Reading a nanobody interface with a Pseudoalteromonas lysozyme inhibitor domain

How can a binder grip a surface that mixes exposed strand backbone, hydrophobic side chains and loops carrying both kinds of charge? Burying the hydrophobic parts helps, but any polar group covered along the way needs a partner to replace the water it loses. This site, on a C-type lysozyme inhibitor domain-containing protein from Pseudoalteromonas, poses that problem to a nanobody. All structures and binding outcomes here are computational estimates, and none has been measured.

Target sequence: MRTQLLRAAIGVCMAGSAFAAQATIFTCSGVVTKVASHNGNFEVRYNSERFGAQMEPVIIYDTHTYLLGPVLKAIEAGQTSGTIYNLVIENRDGSDTRCYDGESENALIGISKKY

Starting nanobody: EVQLVESGGGLVQPGGSLRLSCAASGRTSSIYAMAWFRQAPGQEREFVAGIIISPLLILYADSVRGRFTNSRDNSKNTLYLQMNSLRAEDTAVYYCAAIVVPDNRPVQSRDDYDYWGQGTLVTVSS

Structure prediction before any mutation:
């Protein structure tokens, strides 16, 4: 279990409780390759510019389905010209603080073309 | 390179309001994100509020959500922090910061910011 130590911890009972982790928001760049439905959400796959590899998928949850159009455009741009996009990612459980960190349900909360 | 200059700090009573400004100059078209951090005496510099410029996303630390409003005027390259309902614990030097190279950089992490202003003091006191 990862806990973000930079947040002001609320003094709570230590037995069986975890501090509420502040969501970590970070940007990963890459070529978006695929979107597919999965368990009522959409999984977005991309090849990382930094790491030269396919990254763990990021999830469009039902509160962010407006991102489907932009993601479809990013996939098309990736196929035609290798266009690189910035993916803004939110992790709420504190397990991932950077693009290459471990496996968790990372949410896609924004996307824009990188120059 | 980017230069950041904060202004608007001052002395205010609890429950009062202040508006901070951060004027950006230099290669401002390269800025990906801007943020406010603050540092109280004896404390580490902490994230207050941030803006990712494109896509536009506005972010707040839990301690200020609902009281502070972070905004940016693109035509003036200026970041604003409207601080309402101020409390004694908001007393700090407030710093403006900017990210130019966005990849793999948490917006809340002070160690990942490329440029910093000199800070402006906010004192909330009776």
């Amino acid at each position: 279990m990862r806990t973000q130590l930079l947040r002001a911890a609320i003094g709570v009972c230590m037995a069986g409780s975890a501090f509420a982790a502040q969501a970590t928001i970070f940007t990963c760049s890459g070529v978006v390759t695929k979107v597919a439905s999965h368990n009522g959400n959409f999984e977005v796959r991309y090849n990382s510019e930094r790491f030269g590899a396919q990254m763990e998928p990021v999830i469009i949850y039902d509160t962010h389905t407006y991102l489907l159009g932009p993601v479809l455009k990013a996939i098309e741009a990736g196929q035609t010209s290798g266009t690189i996009y910035n993916l803004v990612i939110e992790n709420r459980d504190g397990s991932d603080t950077r693009c290459y960190d471990g496996e968790s349900e990372n949410a896609l909360i924004g996307i824009s073309k990188k120059y | 390179e980017v230069q950041l200059v904060e202004s608007g700090g001052g002395l205010v009573q609890p429950g009062g309001s202040l508006r901070l400004s951060c004027a950006a100059s230099g290669r401002t078209s390269s800025i990906y994100a801007m943020a406010w951090f603050r540092q109280a005496p004896g404390q580490e510099r902490e994230f207050v509020a941030g803006i990712i410029i494109s896509p536009l996303l506005i972010l707040y630390a839990d301690s200020v959500r609902g009281r502070f409003t972070n905004s940016r005027d693109n035509s003036k390259n200026t970041l604003y922090l409207q601080m309402n309902s101020l409390r004694a614990e908001d007393t700090a030097v407030y710093y403006c910061a900017a990210i130019v190279v966005p990849d793999n950089r948490p917006v809340q992490s002070r160690d990942d910011y490329d440029y910093w202003g000199q800070g402006t003091l906010v004192t909330v006191s009776s």

Residues are numbered sequentially along each chain, without an antibody numbering scheme. Each mutant is made from the running best and compared with it, and every swap is in the binder.

Q: Pro55, in the binder's CDR2 loop, rests against the target's Val88, Gly110, Ile111 and Ser112. What does Pro55→Gly do?

A: The predicted effect is strongly negative, and the model finds no reliable way to dock the mutant. Glycine removes a nonpolar ring and frees a backbone that proline restrains, and either change could matter.

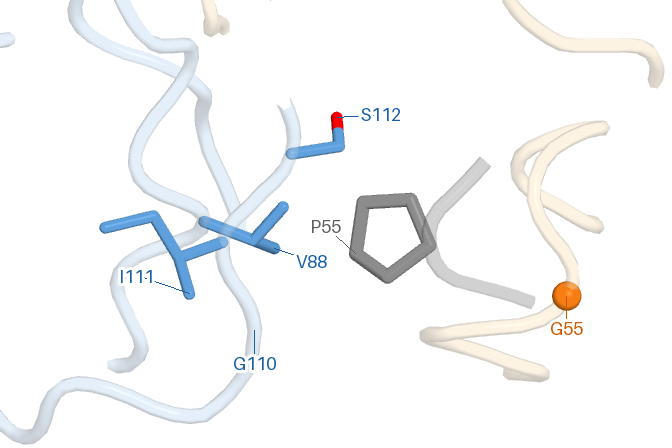
Pro55→Gly, overlaid on the earlier pose near target Val88, Gly110, Ile111 and Ser112, with the old side chain gray, the new one orange and target residues blue. In every panel, a dashed line is a polar contact in that particular model; the text counts only contacts that most of the models share.

Q: In CDR3, Asn104 lies against the target's Arg50, Arg98 and Cys99. Its backbone hydrogen-bonds to Thr27 and Arg98, and its side chain to the Cys99 backbone. Pro106 also touches Arg98. How does Asn104→Tyr with Pro106→Tyr fare?

A: The calculation heavily disfavors the pair and gives no trustworthy pose. Two aromatic rings may crowd this closely bonded stretch, though their effects cannot be separated.

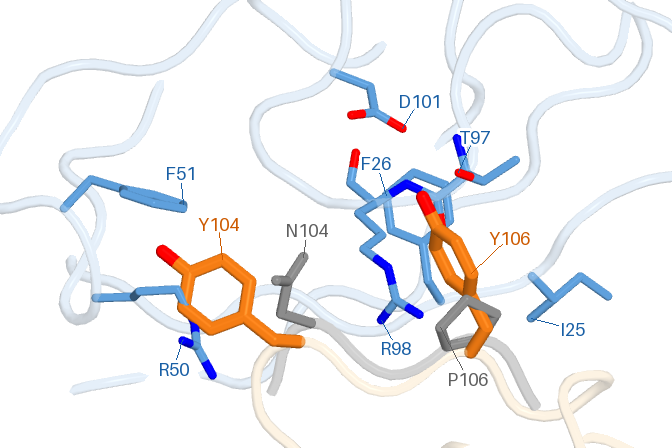
Asn104→Tyr and Pro106→Tyr, overlaid on the earlier pose near target Phe26, Arg50, Thr97 and Arg98.

Q: Leu59, in CDR2, touches the target's Ile25. What follows from Leu59→Tyr?

A: The mutant is more likely to bind, by the model, and becomes the running best. Tyr59 meets the same Ile25, so no new partner explains the gain. Its flat ring may simply cover that hydrophobic side chain better.

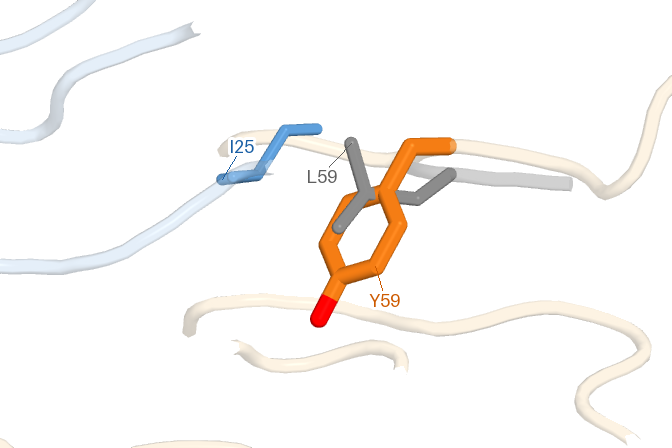
Leu59→Tyr beside target Ile25.

Q: CDR3's Asp103 forms a salt bridge and a backbone hydrogen bond with the target's Arg50, and bonds to the Ser29 backbone. Asn104 links to target Thr27, Arg98 and Cys99. What about Asp103→Asn with Asn104→Ala?

A: This is a large predicted loss, with no dependable pose. One swap removes a charge and the other a hydrogen-bonding amide. Together they probably weaken the loop's polar anchoring, but neither can be singled out.

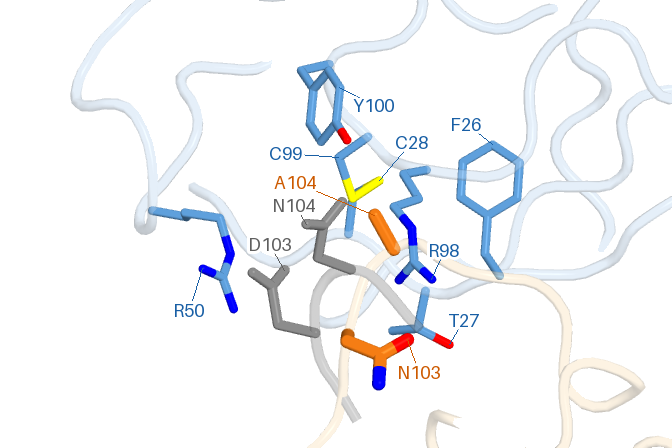
Asp103→Asn and Asn104→Ala, overlaid on the earlier pose near target Thr27, Arg50, Arg98 and Cys99.

Q: Leu57, in CDR2, sits against the target's Val88 and Ile109. What is the effect of Leu57→Tyr?

A: It is computed to be unfavorable. Tyr57 keeps Ile109 but trades Val88 for Ile25. Leucine's branched shape seems to fit this spot better than a long, flat ring.

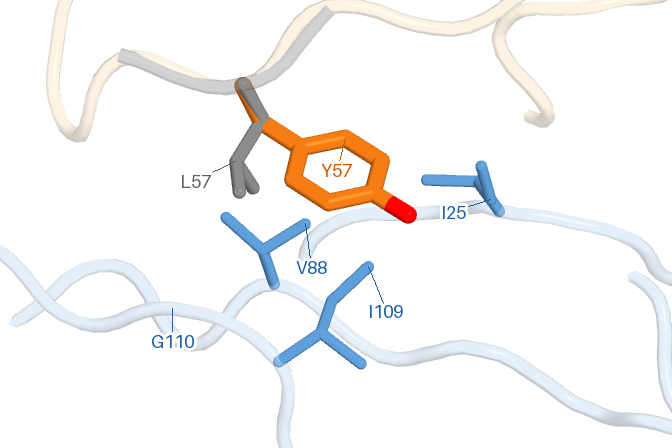
Leu57→Tyr with target Ile25, Val88, Ile109 and Gly110.

Q: CDR3's Pro106 lies against the target's Thr97 and Arg98. How does Pro106→Arg compare?

A: The calculation favors it, and Arg106 joins Tyr59 in the running best. Arginine keeps both contacts and adds a salt bridge to the target's Asp96, which plausibly outweighs the nearby positive charge of Arg98. The loop also adjusts: binder Arg105 pairs backbones with target Thr27, and binder Asp103 bonds to target Tyr100, while some contacts with Arg50 disappear.

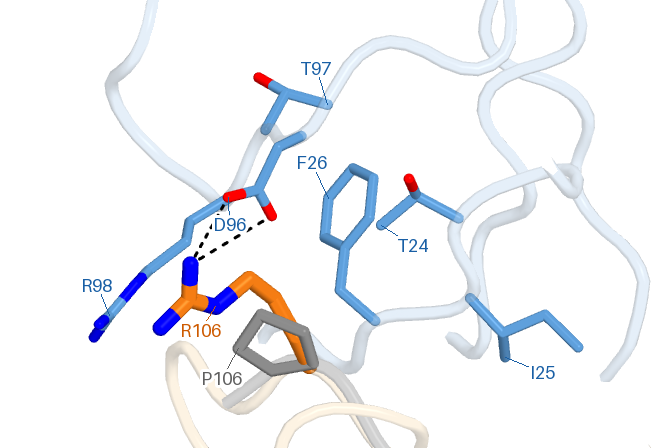
Pro106→Arg with target Phe26, Asp96, Thr97 and Arg98.

Q: The ring of binder Pro55 spans the target's Val88 and Gly110 through Ser112. What happens with Pro55→His?

A: The mutant is much less likely to bind, by the model. His55 touches only Gly110, and the backbone of binder Ser54 lets go of target Ser112, although its side chain bonds there instead. A larger, polar ring appears unable to settle into proline's place.

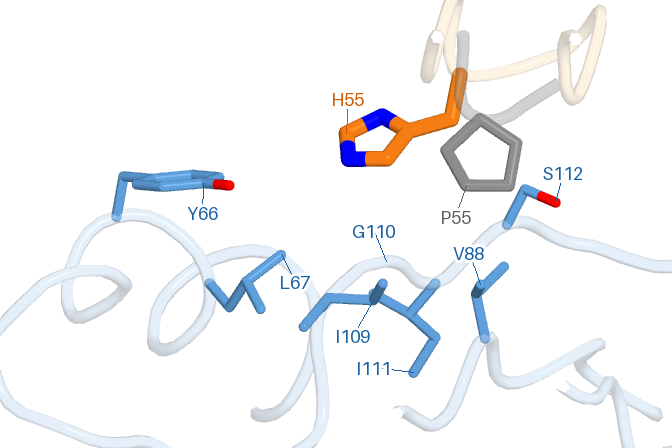
Pro55→His with target Val88, Ile109, Gly110, Ile111 and Ser112.

Q: Tyr32, in CDR1, hydrogen-bonds to the target's Thr27 and rests on Thr27 and Asn86. CDR3's Asp112 forms a salt bridge with target Arg98. What do Tyr32→Gln and Asp112→Glu do together?

A: Their predicted effect is sharply negative. Gln32 only grazes Thr27, whereas Glu112 preserves the salt bridge. The missing aromatic ring is the likelier cause, but the longer acid is not tested alone.

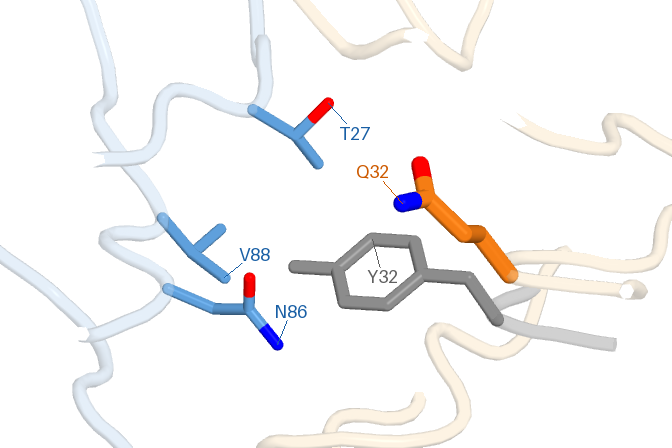
Tyr32→Gln with target Thr27, Asn86 and Val88.

Q: Binder Arg106 pairs with the target's Asp96 and lies along Thr97 and Arg98, close to the latter's like charge. What does Arg106→Asn bring?

A: It brings a predicted loss. Asn106 hydrogen-bonds to Asp96 and touches target Phe26, but gives up the salt bridge and the contacts with Thr97 and Arg98. Relief from repulsion apparently does not repay that cost.

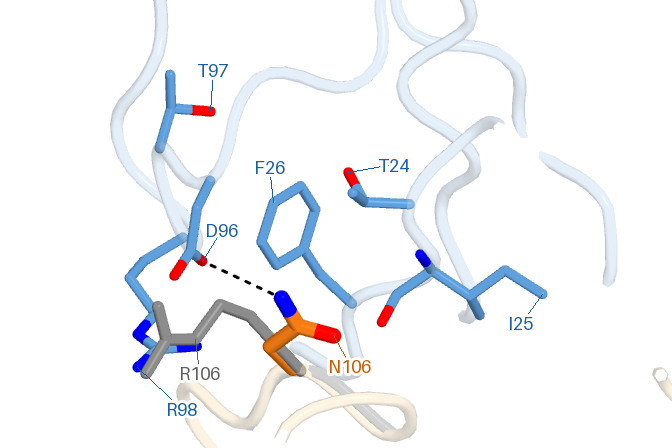
Arg106→Asn with target Phe26, Asp96, Thr97 and Arg98.

Q: With Arg106 again engaging the target's Asp96, Thr97 and Arg98, how does Arg106→Ser fare?

A: The calculation disfavors it. Ser106 makes only a hydrogen bond to Asp96. As with asparagine, a neutral bond to that acid seems a poor substitute for arginine's charge and length.

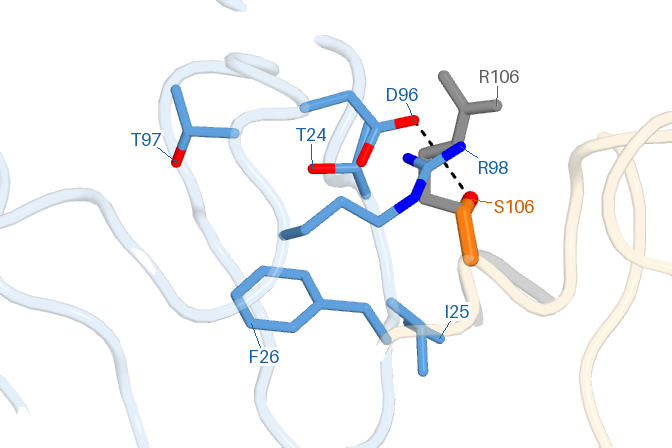
Arg106→Ser with target Phe26, Asp96, Thr97 and Arg98.

Q: Binder Pro55 covers the target's Val88, Gly110, Ile111 and Ser112. What is the result of Pro55→Phe?

A: The swap is computed to be unfavorable, though less so than glycine or histidine. Phe55 keeps all of proline's partners, but binder Ser54 loses its backbone bond to target Ser112, and binder Leu57 leaves Val88. A hydrophobic ring probably replaces proline's surface without preserving the loop's shape.

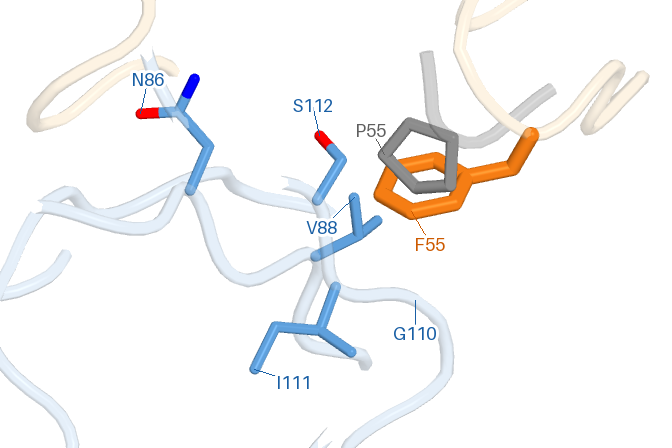
Pro55→Phe with target Asn86, Val88, Gly110, Ile111 and Ser112.

Q: CDR3's Val107 touches the target's Ile25, and their backbones hydrogen-bond. What about Val107→Trp?

A: This mutant is less likely to bind, by the model. Trp107 keeps both interactions but finds no new partner, while binder Asp103 and Asn104 lose hold of target Tyr100. The extra bulk may nudge the loop out of place.

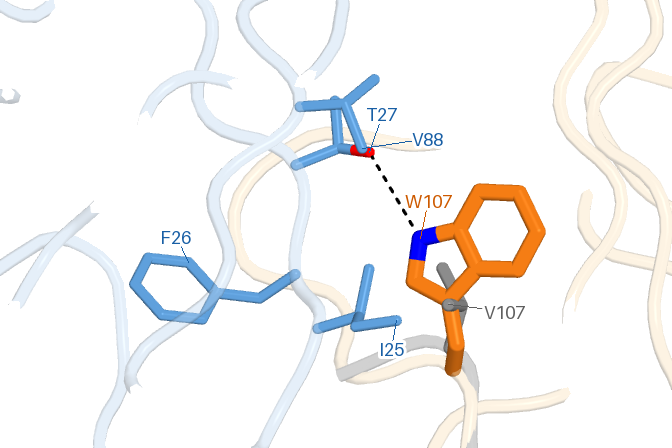
Val107→Trp with target Ile25, Phe26, Thr27 and Val88.

Q: Binder Tyr32 rests on the target's Thr27 and Asn86 and hydrogen-bonds to Thr27. In CDR2, the Ser54 backbone bonds to target Ser112. How does Tyr32→Phe with Ser54→Asp compare?

A: The predicted effect is positive, and both swaps enter the running best. Phe32 keeps the ring contacts without the hydrogen bond, and Asp54 keeps the backbone bond. Binder Pro102 gains a backbone bond to target Thr27, and binder Gln108 now touches Thr24. The tyrosine hydroxyl looks dispensable here, but neither swap can claim the gain alone.

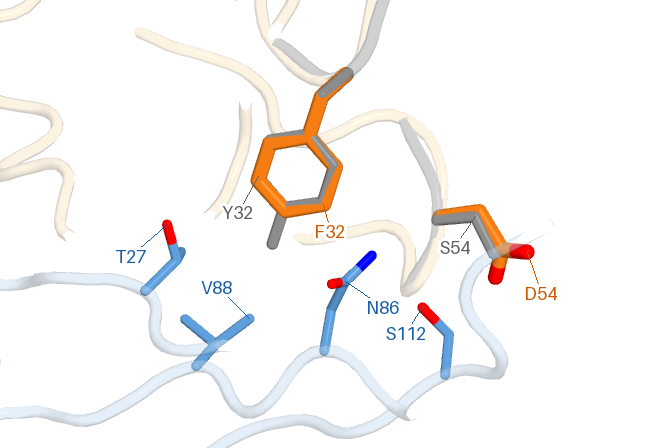
Tyr32→Phe and Ser54→Asp with target Thr27, Asn86, Val88 and Ser112.

Q: CDR3's Pro102 touches the target's Asn86 and bonds through its backbone to Thr27. Val107 lies against target Ile25, pairing with its backbone. What comes of Pro102→Thr with Val107→Phe?

A: The pair is disfavored by the calculation. Thr102 adds a hydrogen bond to Asn86, and Phe107 also reaches Phe26 and Thr27. However, the binder's contacts with target Tyr100 lapse, and its Gln108 side chain no longer rests on Ile25. Lost proline rigidity or added bulk could be responsible.

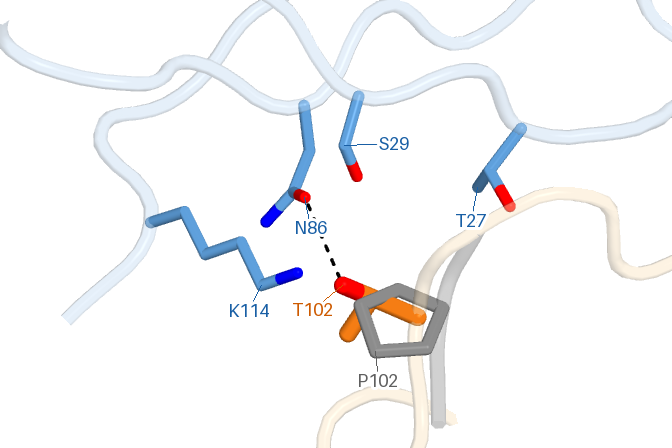
Pro102→Thr with target Thr27, Ser29, Asn86 and Lys114.

Q: Binder Asn104 now nestles against the target's Arg98, Cys99 and Tyr100, bonding to the backbones of Thr27 and Cys99. What does Asn104→Glu do?

A: The result is a predicted loss. Glu104 keeps both bonds and touches Arg50, but forms no salt bridge. Binder Asp103 switches from target Tyr100 to a salt bridge with Arg50. These contacts do not clearly explain the loss, though partly burying an unpaired charge may be costly.

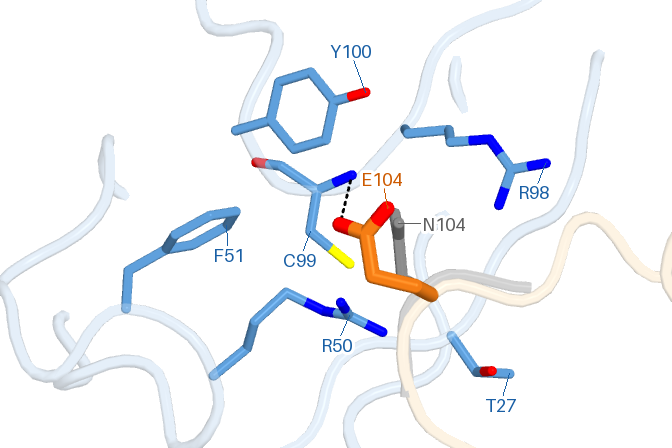
Asn104→Glu with target Thr27, Arg50, Arg98, Cys99 and Tyr100.

Q: Binder Asp103 hydrogen-bonds to the target's Ser29 backbone and Tyr100, close to the like charge of Glu49. What is the effect of Asp103→Ile?

A: It is computed to be highly unfavorable. The pose shifts, and Ile103 touches only Arg50. Isoleucine cannot make aspartate's side-chain hydrogen bonds, which seem to matter more than the repulsion from Glu49.

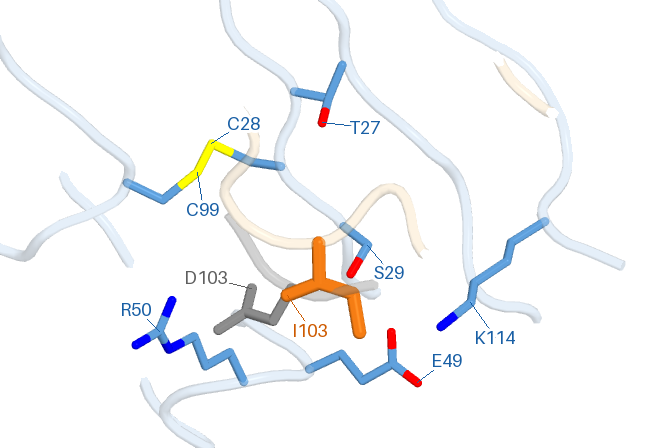
Asp103→Ile with target Ser29, Glu49, Arg50 and Cys99.

Q: Binder Leu57 contacts the target's Val88 and Ile109. How does Leu57→Arg fare?

A: The model makes this mutant far less likely to bind. Arg57 still touches Ile109 and bonds to its backbone but, like tyrosine, loses Val88. Placing a charge on a hydrophobic patch probably adds to the penalty.

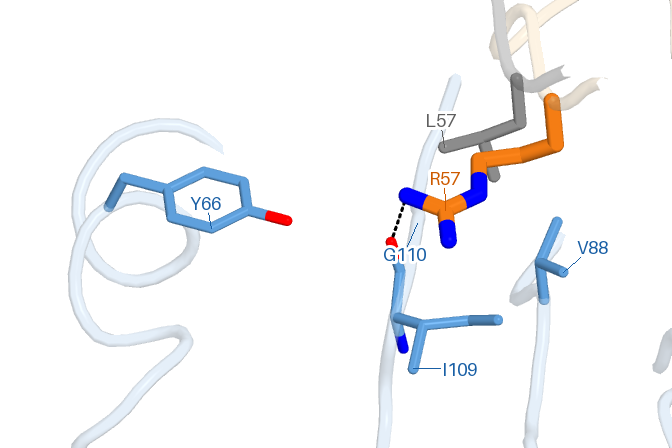
Leu57→Arg with target Tyr66, Val88, Ile109 and Gly110.

The overall best carries Tyr32→Phe, Ser54→Asp, Leu59→Tyr and Pro106→Arg. It is predicted to be far more likely to bind than the starting nanobody, and its interface is modelled with confidence.

Final nanobody: EVQLVESGGGLVQPGGSLRLSCAASGRTSSIFAMAWFRQAPGQEREFVAGIIIDPLLIYYADSVRGRFTNSRDNSKNTLYLQMNSLRAEDTAVYYCAAIVVPDNRRVQSRDDYDYWGQGTLVTVSS

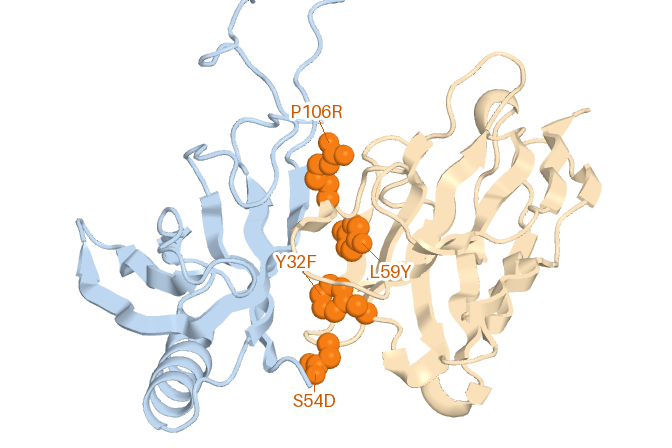
The final complex, with the target pale blue, the binder pale orange and side chains that differ from the start as orange spheres.

On the target's hydrophobic patch around Val88 and Ile109, the predictions favor a close nonpolar fit, with proline at binder position 55 and leucine at 57. They also favor tyrosine at 59 over target Ile25 and, on evidence from paired swaps, an aromatic ring at 32 against Thr27 and Asn86. Asp54 is compatible with this fit, though its own contribution is unknown.

Along the target's Ile25 to Ser29 strand, the favored designs pair CDR3 with the backbone, keeping a compact valine at 107 and short polar side chains at 103 and 104. At the neighboring charged loop, the predictions favor a long, positive Arg106 reaching target Asp96, while binder Asp112 pairs with Arg98. They argue against replacing Pro55, putting bulk or charge at 57, enlarging 104 or 107, making 103 hydrophobic, or trading Arg106 for a short neutral residue.